Designing a minibinder for the helical surface of YgiN

The surface this binder covers on YgiN, a quinol monooxygenase from Actinomycetes, is mostly helical, with nonpolar side chains set among histidines and charged residues. The binder is an 82-residue miniprotein that meets it mainly through its first two helices. All structures and binding effects described here are computed predictions, not measurements.

Target sequence: MTLCHPPLTGAEIAIIGQGVIDESRRADLMERLEVLRRIAADEPGTLAWQWYCDLKDPSVLCVYELYSDREALDLHREHVLHLLPGVGECFSTPIAPRRVRPMASRA

Starting binder: MSKSSKKFLKLVAEYLEHRVKYARKASGEEREEYLKSIRRILETLAEKYKFLQKYSEKIKNAKNPDEFAEVIKEVAEEVEKQ

A model of the two together, with the target as the first chain:
């Protein structure tokens, strides 16, 4: 099994969610997400920041974000807070984020 | 370029202005990490937005916080003209 990031410590917070793209704004969305990706890529506590298309409905965008801890999440939010409306306006159904943590392991 | 893209780019320029201030306060490796991050974001802007392509050489050649601040100011002014 290949891992995409270091083994989890248990303090991580992930954000998952999905939204429906406003197709008239797809090009704008892709450009703006790339800018946000560049910001996230240089944040040391942002372990993953990715977006995906649903396999059956390419208008459905799914997000996965992984932060080493709450401080890392808060720092990312501070960096992008004022940019998020420009991403959000490109959706016909806004992303509804869900904050999750690693499932506990007995080993 | 849409009107909403102008608003978005103005906010990105403000973010970059903030990052330059952090770069000025930093030294050594930390400063270089801030500058590298600023360069990559500026490069992304020049790649994705045609009217900013003319700054590609300045972005490539900037070496210190003052030079990056100058590029960011020019980019912000150009965005405002749109």

The target's Val35, Ile39 and Leu83 offer nonpolar surface, while Arg32, Arg38, His79 and several acidic residues offer polar partners. Each candidate is made from, and compared with, the parent sequence, meaning the best design so far.

1. Binder Leu11, in helix 1, only grazes the target's His82 and Leu83. How does Leu11Phe change binding? Prediction: It erodes binding severely. No reliable bound arrangement emerges, so the cause is uncertain, but a rigid aromatic ring may be too bulky here.

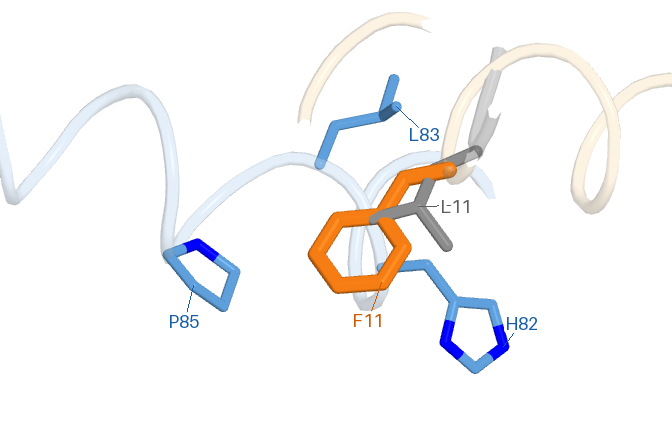
Leu11Phe beside target His82, Leu83 and Pro85, with the old side chain in gray, the new one in orange and target residues in blue. Only one of the repeated predictions is pictured each time, with dashes for its possible hydrogen bonds; the text goes by what most predictions agree on, which may be fewer bonds.

2. Binder Tyr15, also in helix 1, rests against target Ile39 and His79. Does Tyr15Val favour or disfavour binding? Prediction: It strongly disfavours binding. The variant cannot be placed on the target with confidence. Valine is probably too short to span the two residues that the ring reaches.

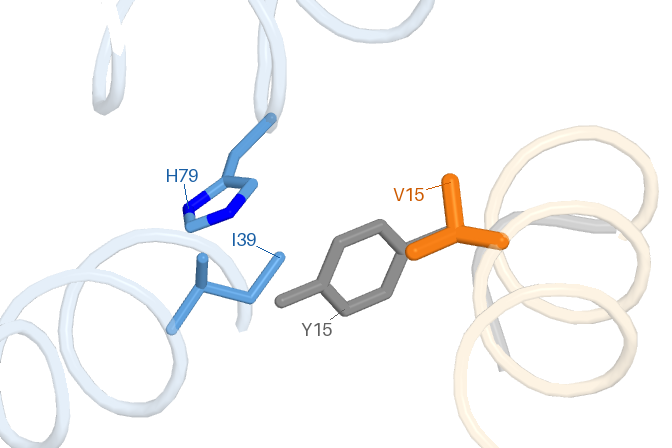
Tyr15Val overlaid on the parent's pose, with target Ile39 and His79.

3. Leu11Phe and Tyr15Arg together alter the binder's light contact with target His82 and Leu83 and its packing against Ile39 and His79. Does this candidate gain or lose affinity? Prediction: It loses a great deal of affinity. Phe11 lies against His82, while Arg15 packs against His79 and forms hydrogen bonds with it, including one to its backbone. These contacts may not make up for losing Ile39, although Leu11Phe is also damaging by itself.

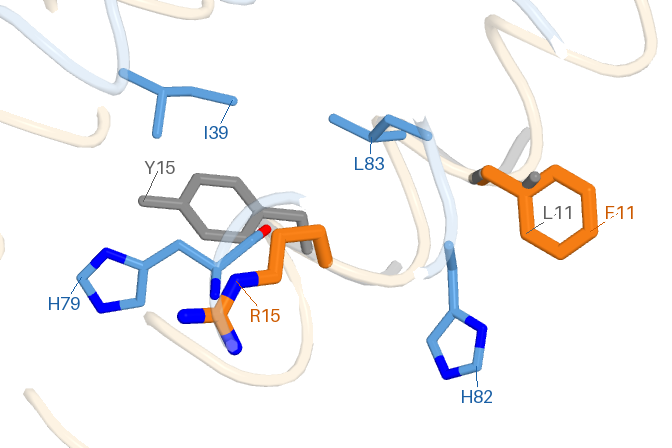
Leu11Phe and Tyr15Arg with target Ile39, His79, His82 and Leu83.

4. In binder helix 2, Leu45 brushes target Val35 and Lys48 lies against target Glu34. What do Leu45Phe and Lys48Ala together do to binding? Prediction: They weaken it sharply. No convincing complex is found. The ring could crowd its neighbours, or alanine could give up useful packing, but the two effects cannot be separated.

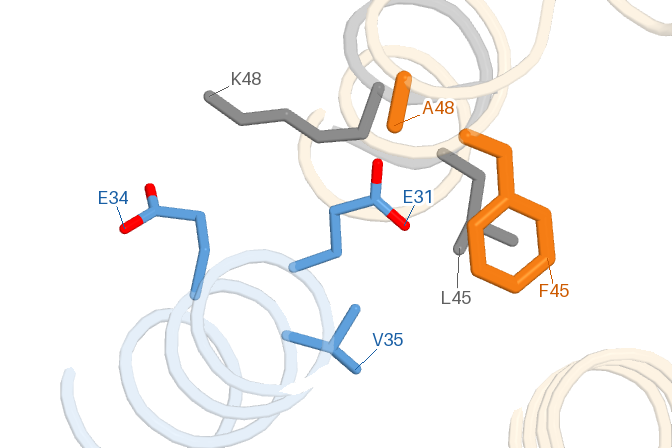
Leu45Phe and Lys48Ala with target Glu31, Glu34 and Val35.

5. Near the start of helix 1, binder Ser5 forms a hydrogen bond with target Arg32. Is Ser5Tyr favourable for binding? Prediction: It is highly unfavourable. The binder no longer has a well-defined placement. Tyrosine retains a hydroxyl, but probably holds it too far from the backbone to make the same bond.

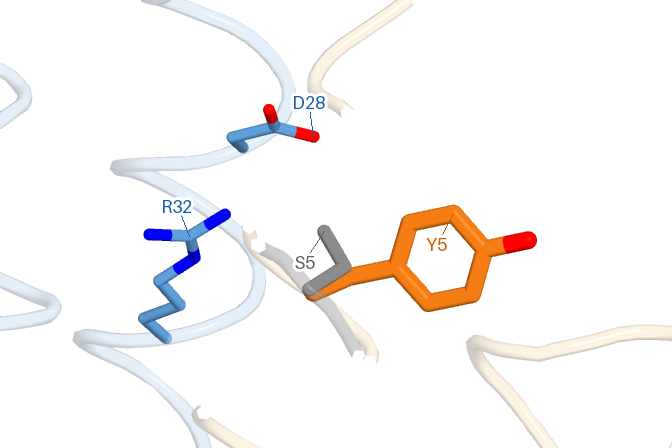
Ser5Tyr overlaid on the parent's pose, with target Asp28 and Arg32.

6. Ser5Trp replaces the same binder serine, the partner of target Arg32, with a double ring. Does affinity rise or fall? Prediction: It falls steeply. Again there is no dependable model of the complex. Together, the two aromatic substitutions suggest that there is little room beside Arg32.

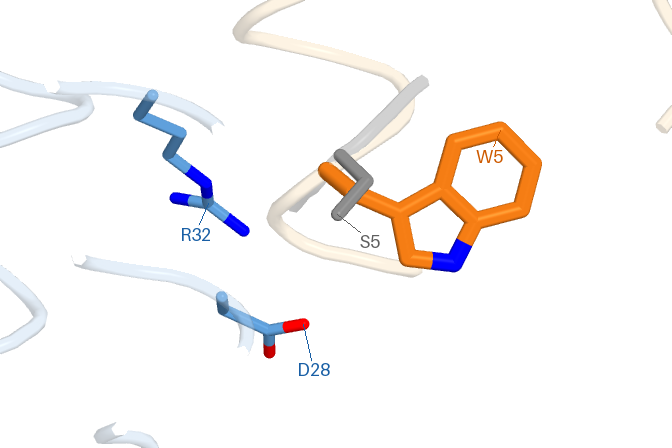
Ser5Trp with target Asp28 and Arg32.

7. Binder Val12, in helix 1, nestles against target Val35 and Leu83. How does Val12Ala affect binding? Prediction: It erodes binding badly. The bound arrangement becomes uncertain. Removing two methyl groups plausibly leaves a gap in the nonpolar centre of the interface, where close packing excludes water.

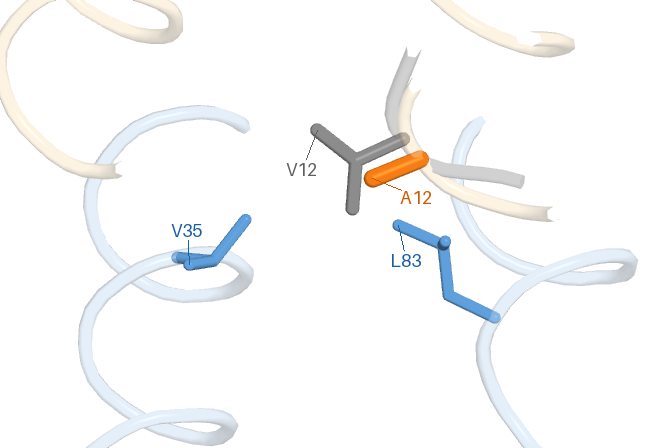
Val12Ala with target Val35 and Leu83.

8. Ser2, in the binder's opening loop, hydrogen-bonds to target Asp28. Does Ser2Trp help or hinder binding? Prediction: It hinders binding greatly. Tryptophan finds no lasting partner on the target. Nearby, binder Ser4 loses its hydrogen bonds to target Arg32 and Glu89, gaining only a backbone-mediated bond to Arg32. The large ring seems to unsettle the neighbouring polar network.

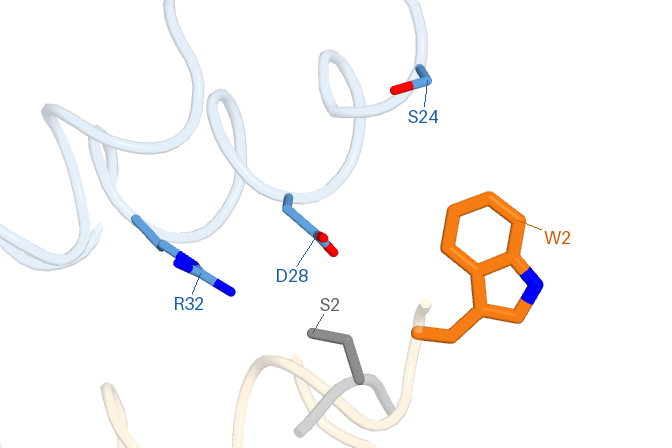
Ser2Trp with target Ser24, Asp28 and Arg32.

9. Leu11Ala shortens the helix 1 side chain that skims target His82 and Leu83, while Arg24Phe replaces a residue in the same binder helix that has no consistent target contact. Does the pair gain or lose affinity? Prediction: It gains affinity, and both substitutions enter the parent sequence. Ala11 still only skims the same residues, and Phe24 makes no regular contact. The contacts do not explain the gain, and neither substitution can be credited alone.

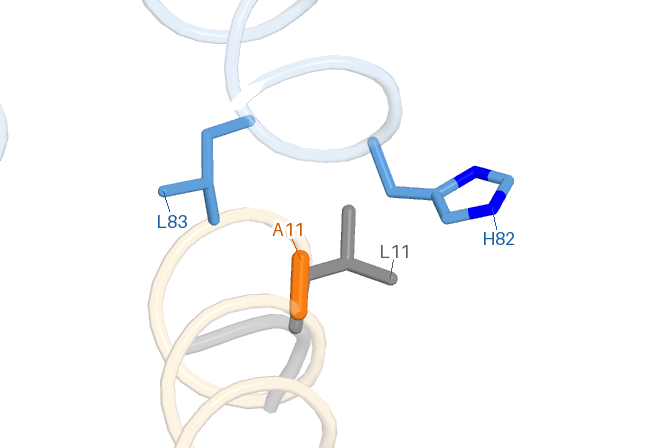
Leu11Ala with target His82 and Leu83.

10. Binder Leu52 sits in helix 3, without a persistent contact to the target. How does Leu52Phe change binding? Prediction: It erodes binding. Phe52 also stays off the target, but binder Ala11 now packs against target Leu83, and binder Thr44 loses target Val35. A larger residue here may shift how the two binding helices sit.

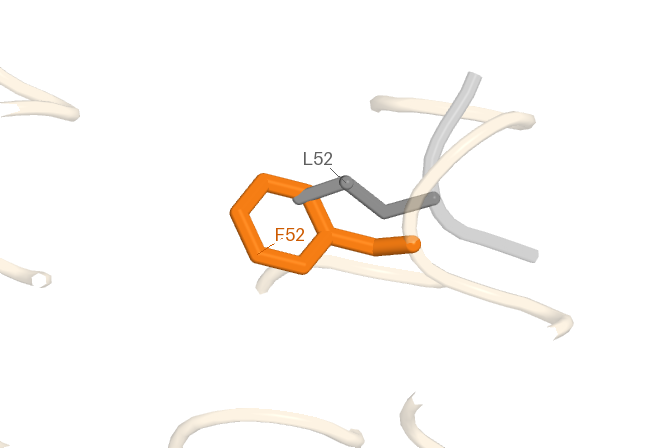
Leu52Phe, with no target residue near enough to be drawn.

11. Binder Thr44, in helix 2, touches target Glu34, Val35 and Arg38. Does Thr44Ala favour or disfavour binding? Prediction: It strongly disfavours binding. Ala44 reaches only Arg38, and binder Lys48 and Tyr49 lose their packing against target Glu34 and Glu31. Tyr49 gains a hydrogen bond to Glu31, and binder Arg40 a backbone-mediated one to Arg38, but these apparently cannot replace the lost fit.

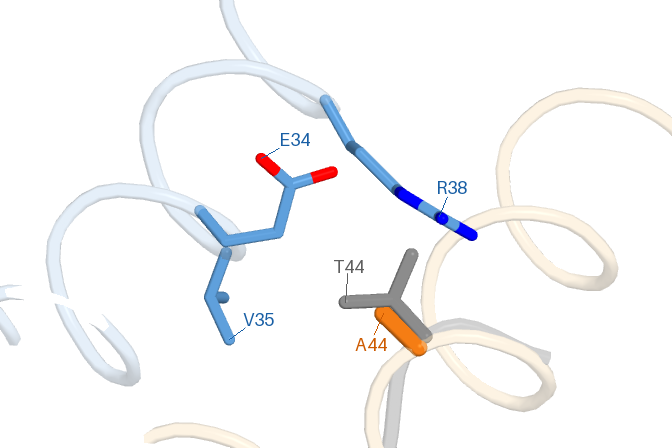
Thr44Ala with target Glu34, Val35 and Arg38.

12. Binder Tyr49, in the loop after helix 2, leans on target Glu31. Does the Tyr49His candidate gain or lose affinity? Prediction: It loses affinity. Histidine keeps the contact and adds a hydrogen bond to Glu31. However, binder Ser5 loses its bond to target Arg32, and binder Phe8 and Thr44 lose packing against target Leu36 and Val35, respectively. The local gain seems to be outweighed elsewhere.

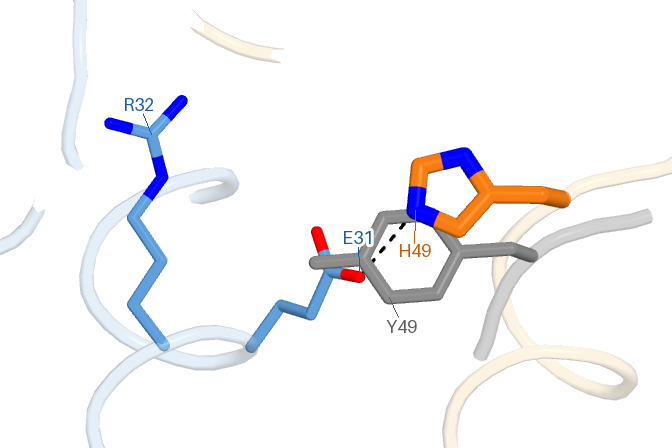
Tyr49His with target Glu31 and Arg32.

13. Binder Val12 contacts target Val35 and Leu83, while binder Thr44 meets Glu34, Val35 and Arg38. What happens to binding with Val12Tyr and Thr44Tyr together? Prediction: It deteriorates sharply. No trustworthy complex results. Two large rings converging on Val35 probably overfill the space, though either one could be responsible.

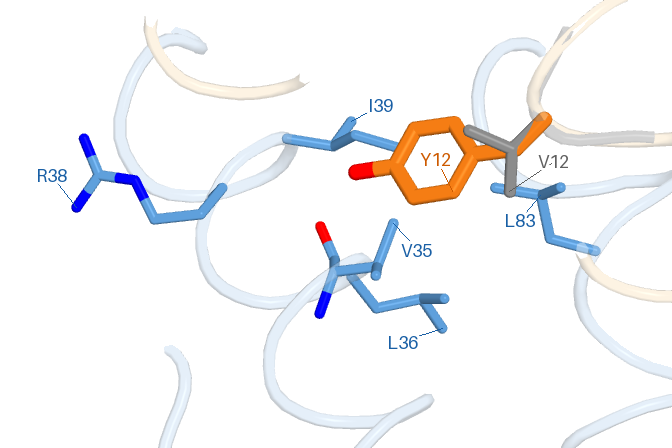
Val12Tyr overlaid on the parent's pose, with target Val35, Leu36, Arg38, Ile39 and Leu83.

14. Tyr15Phe removes the hydroxyl from the binder ring that lies against target Ile39 and His79. Does this favour or disfavour binding? Prediction: It does neither to any clear degree, and the parent sequence keeps tyrosine. Phenylalanine preserves both contacts. Set beside the valine result, this suggests that the ring does the work and the hydroxyl is dispensable.

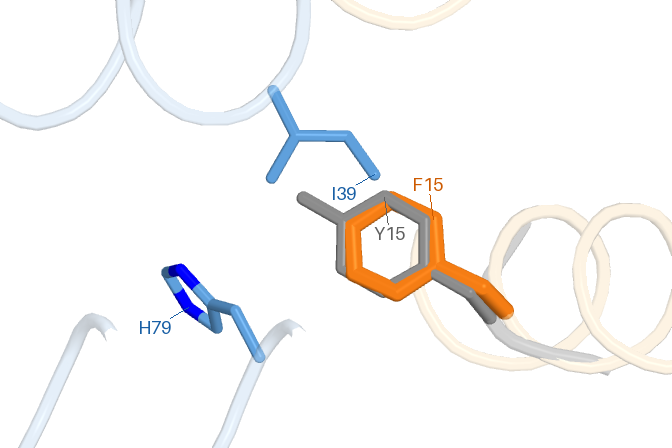
Tyr15Phe with target Ile39 and His79.

15. Binder Ser4, in helix 1, hydrogen-bonds to both Arg32 and Glu89 of the target. Does Ser4His raise or lower affinity? Prediction: It lowers affinity greatly. The binder's position becomes unclear. Histidine can form hydrogen bonds too, but its ring probably cannot fit where a small hydroxyl links two partners.

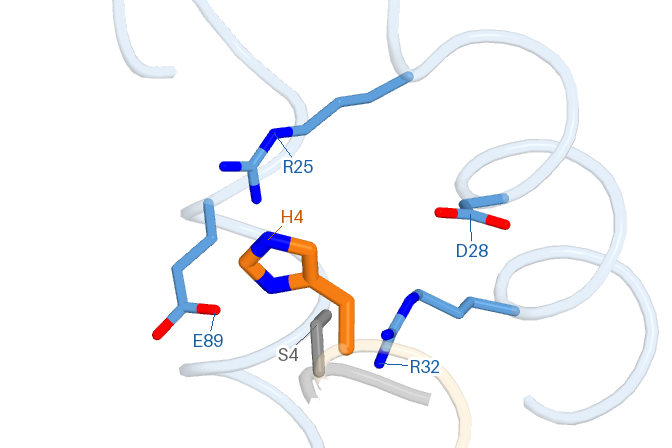
Ser4His with target Arg25, Asp28, Arg32 and Glu89.

16. Ser5Thr adds a methyl group to binder Ser5, which hydrogen-bonds to target Arg32. How does it change binding? Prediction: It boosts binding, and Thr5 joins the parent sequence. The bond to Arg32 remains, and no new contact accounts for the gain. Unlike tyrosine or tryptophan, threonine keeps a hydroxyl near the backbone, and its methyl may help hold that group in place.

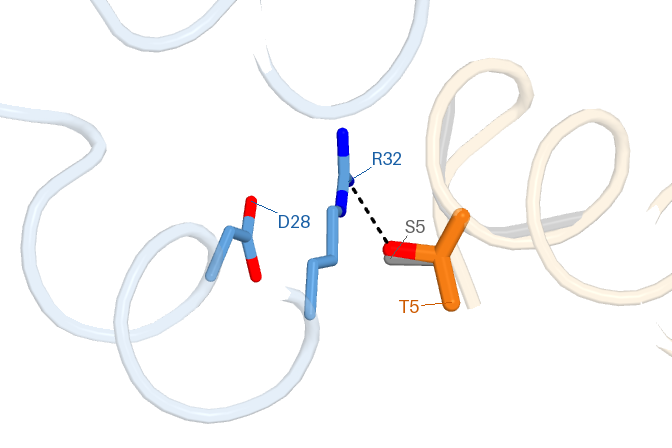
Ser5Thr with target Asp28 and Arg32.

17. In the current parent sequence, Ala11 rests on target His82, while Arg40 in helix 2 packs against target Arg38 and forms a salt bridge with Asp42. Do Ala11Pro and Arg40Ile together favour binding? Prediction: They disfavour it heavily. No binding mode is well supported. Proline tends to disrupt helices and isoleucine cannot form the salt bridge, so either or both could be the cause.

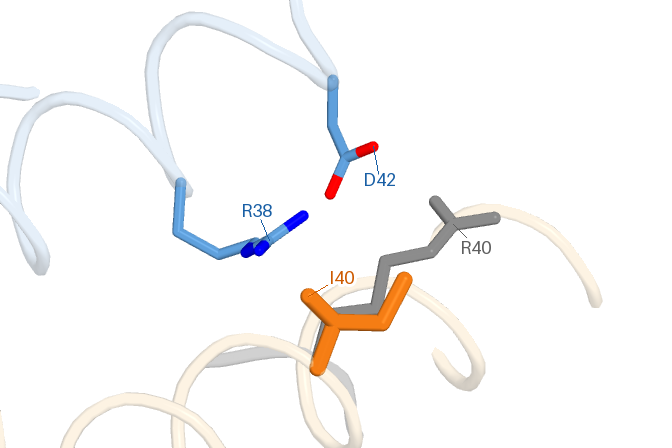
Arg40Ile overlaid on the parent's pose, with target Arg38 and Asp42.

18. In binder helix 2, Ser37 touches and hydrogen-bonds to target Asp42, and Ile41 sits against target Arg38 and Ile39. Is affinity gained or lost with Ser37Glu and Ile41Gln? Prediction: Much of it is lost. The complex cannot be modelled reliably. Glutamate may repel Asp42, and glutamine puts a polar group against nonpolar surface, but neither substitution is tested alone.

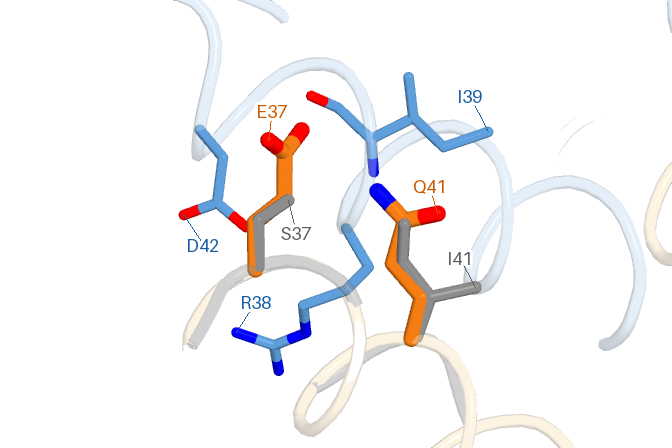
Ser37Glu and Ile41Gln overlaid on the parent's pose, with target Arg38, Ile39 and Asp42.

19. Binder Lys48, in helix 2, lies against target Glu34. What does Lys48Leu do to binding? Prediction: It boosts binding, and Leu48 is carried forward. Leucine packs against both Glu31 and Glu34, although binder Thr44 loses its Glu34 contact. The lysine shows no salt bridge in the model, so covering the nonpolar stems of these glutamates may matter more than matching their charge.

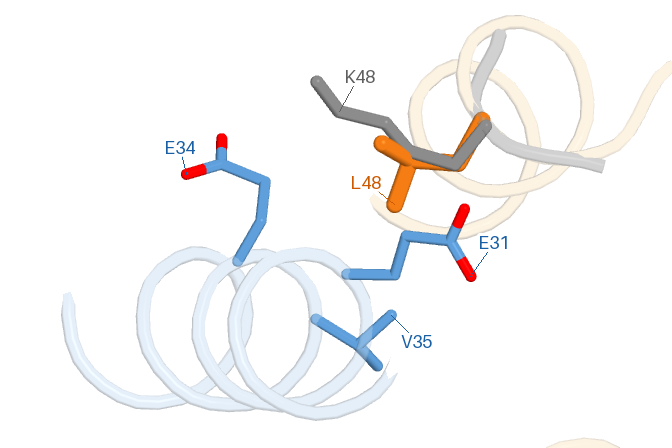
Lys48Leu with target Glu31, Glu34 and Val35.

The best design overall combines Ser5Thr, Leu11Ala, Arg24Phe and Lys48Leu. It is predicted to bind far better than the starting binder, and its interface is modelled with confidence.

Final binder: MSKSTKKFLKAVAEYLEHRVKYAFKASGEEREEYLKSIRRILETLAELYKFLQKYSEKIKNAKNPDEFAEVIKEVAEEVEKQ

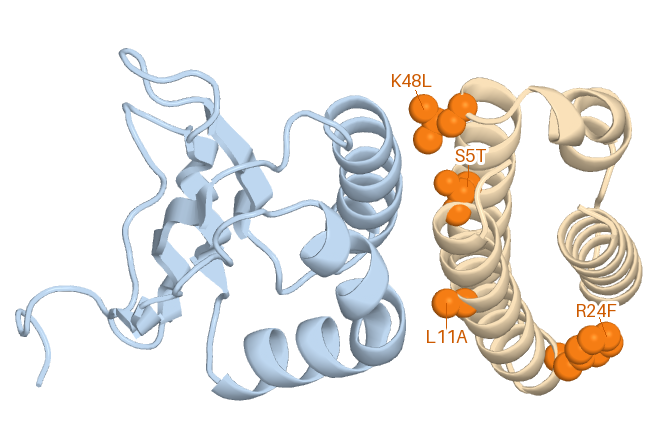
The final complex, with the target in pale blue, the binder in pale orange and side chains that differ from the start as orange spheres.

What does this target want from a binder? The predictions favour a closely fitted nonpolar centre. Binder Phe8 and Val12 cover target Val35 and Leu83, binder Ile41 meets Arg38 and Ile39, and binder Thr44 rests on Val35. Position 15 appears to need an aromatic ring against target Ile39 and His79, with tyrosine and phenylalanine about equally suitable. At position 48, leucine is preferred to lysine, despite the acidic neighbours.

Around that centre, the predictions favour small hydroxyl-bearing residues near target Arg32, namely serine at binder position 4 and threonine at position 5. The final model also retains binder Arg19 against target His79, Ser37 and Arg40 against target Asp42, and Tyr49 against target Glu31. Phe8 and Arg19 are never varied, and Ser37, Arg40 and Ile41 change only in paired substitutions, so their individual importance is less certain. Likewise, Ala11 and Phe24 are supported only as a pair.

The predictions argue against bulky rings at binder positions 2, 4, 5 and 11, against trimming Val12, Tyr15 or Thr44 to alanine or another much smaller side chain, and against histidine at 49 or phenylalanine at 52. They also caution against trading packing for hydrogen bonds: on this surface, candidates that add a bond while giving up packing contacts are expected to bind more weakly.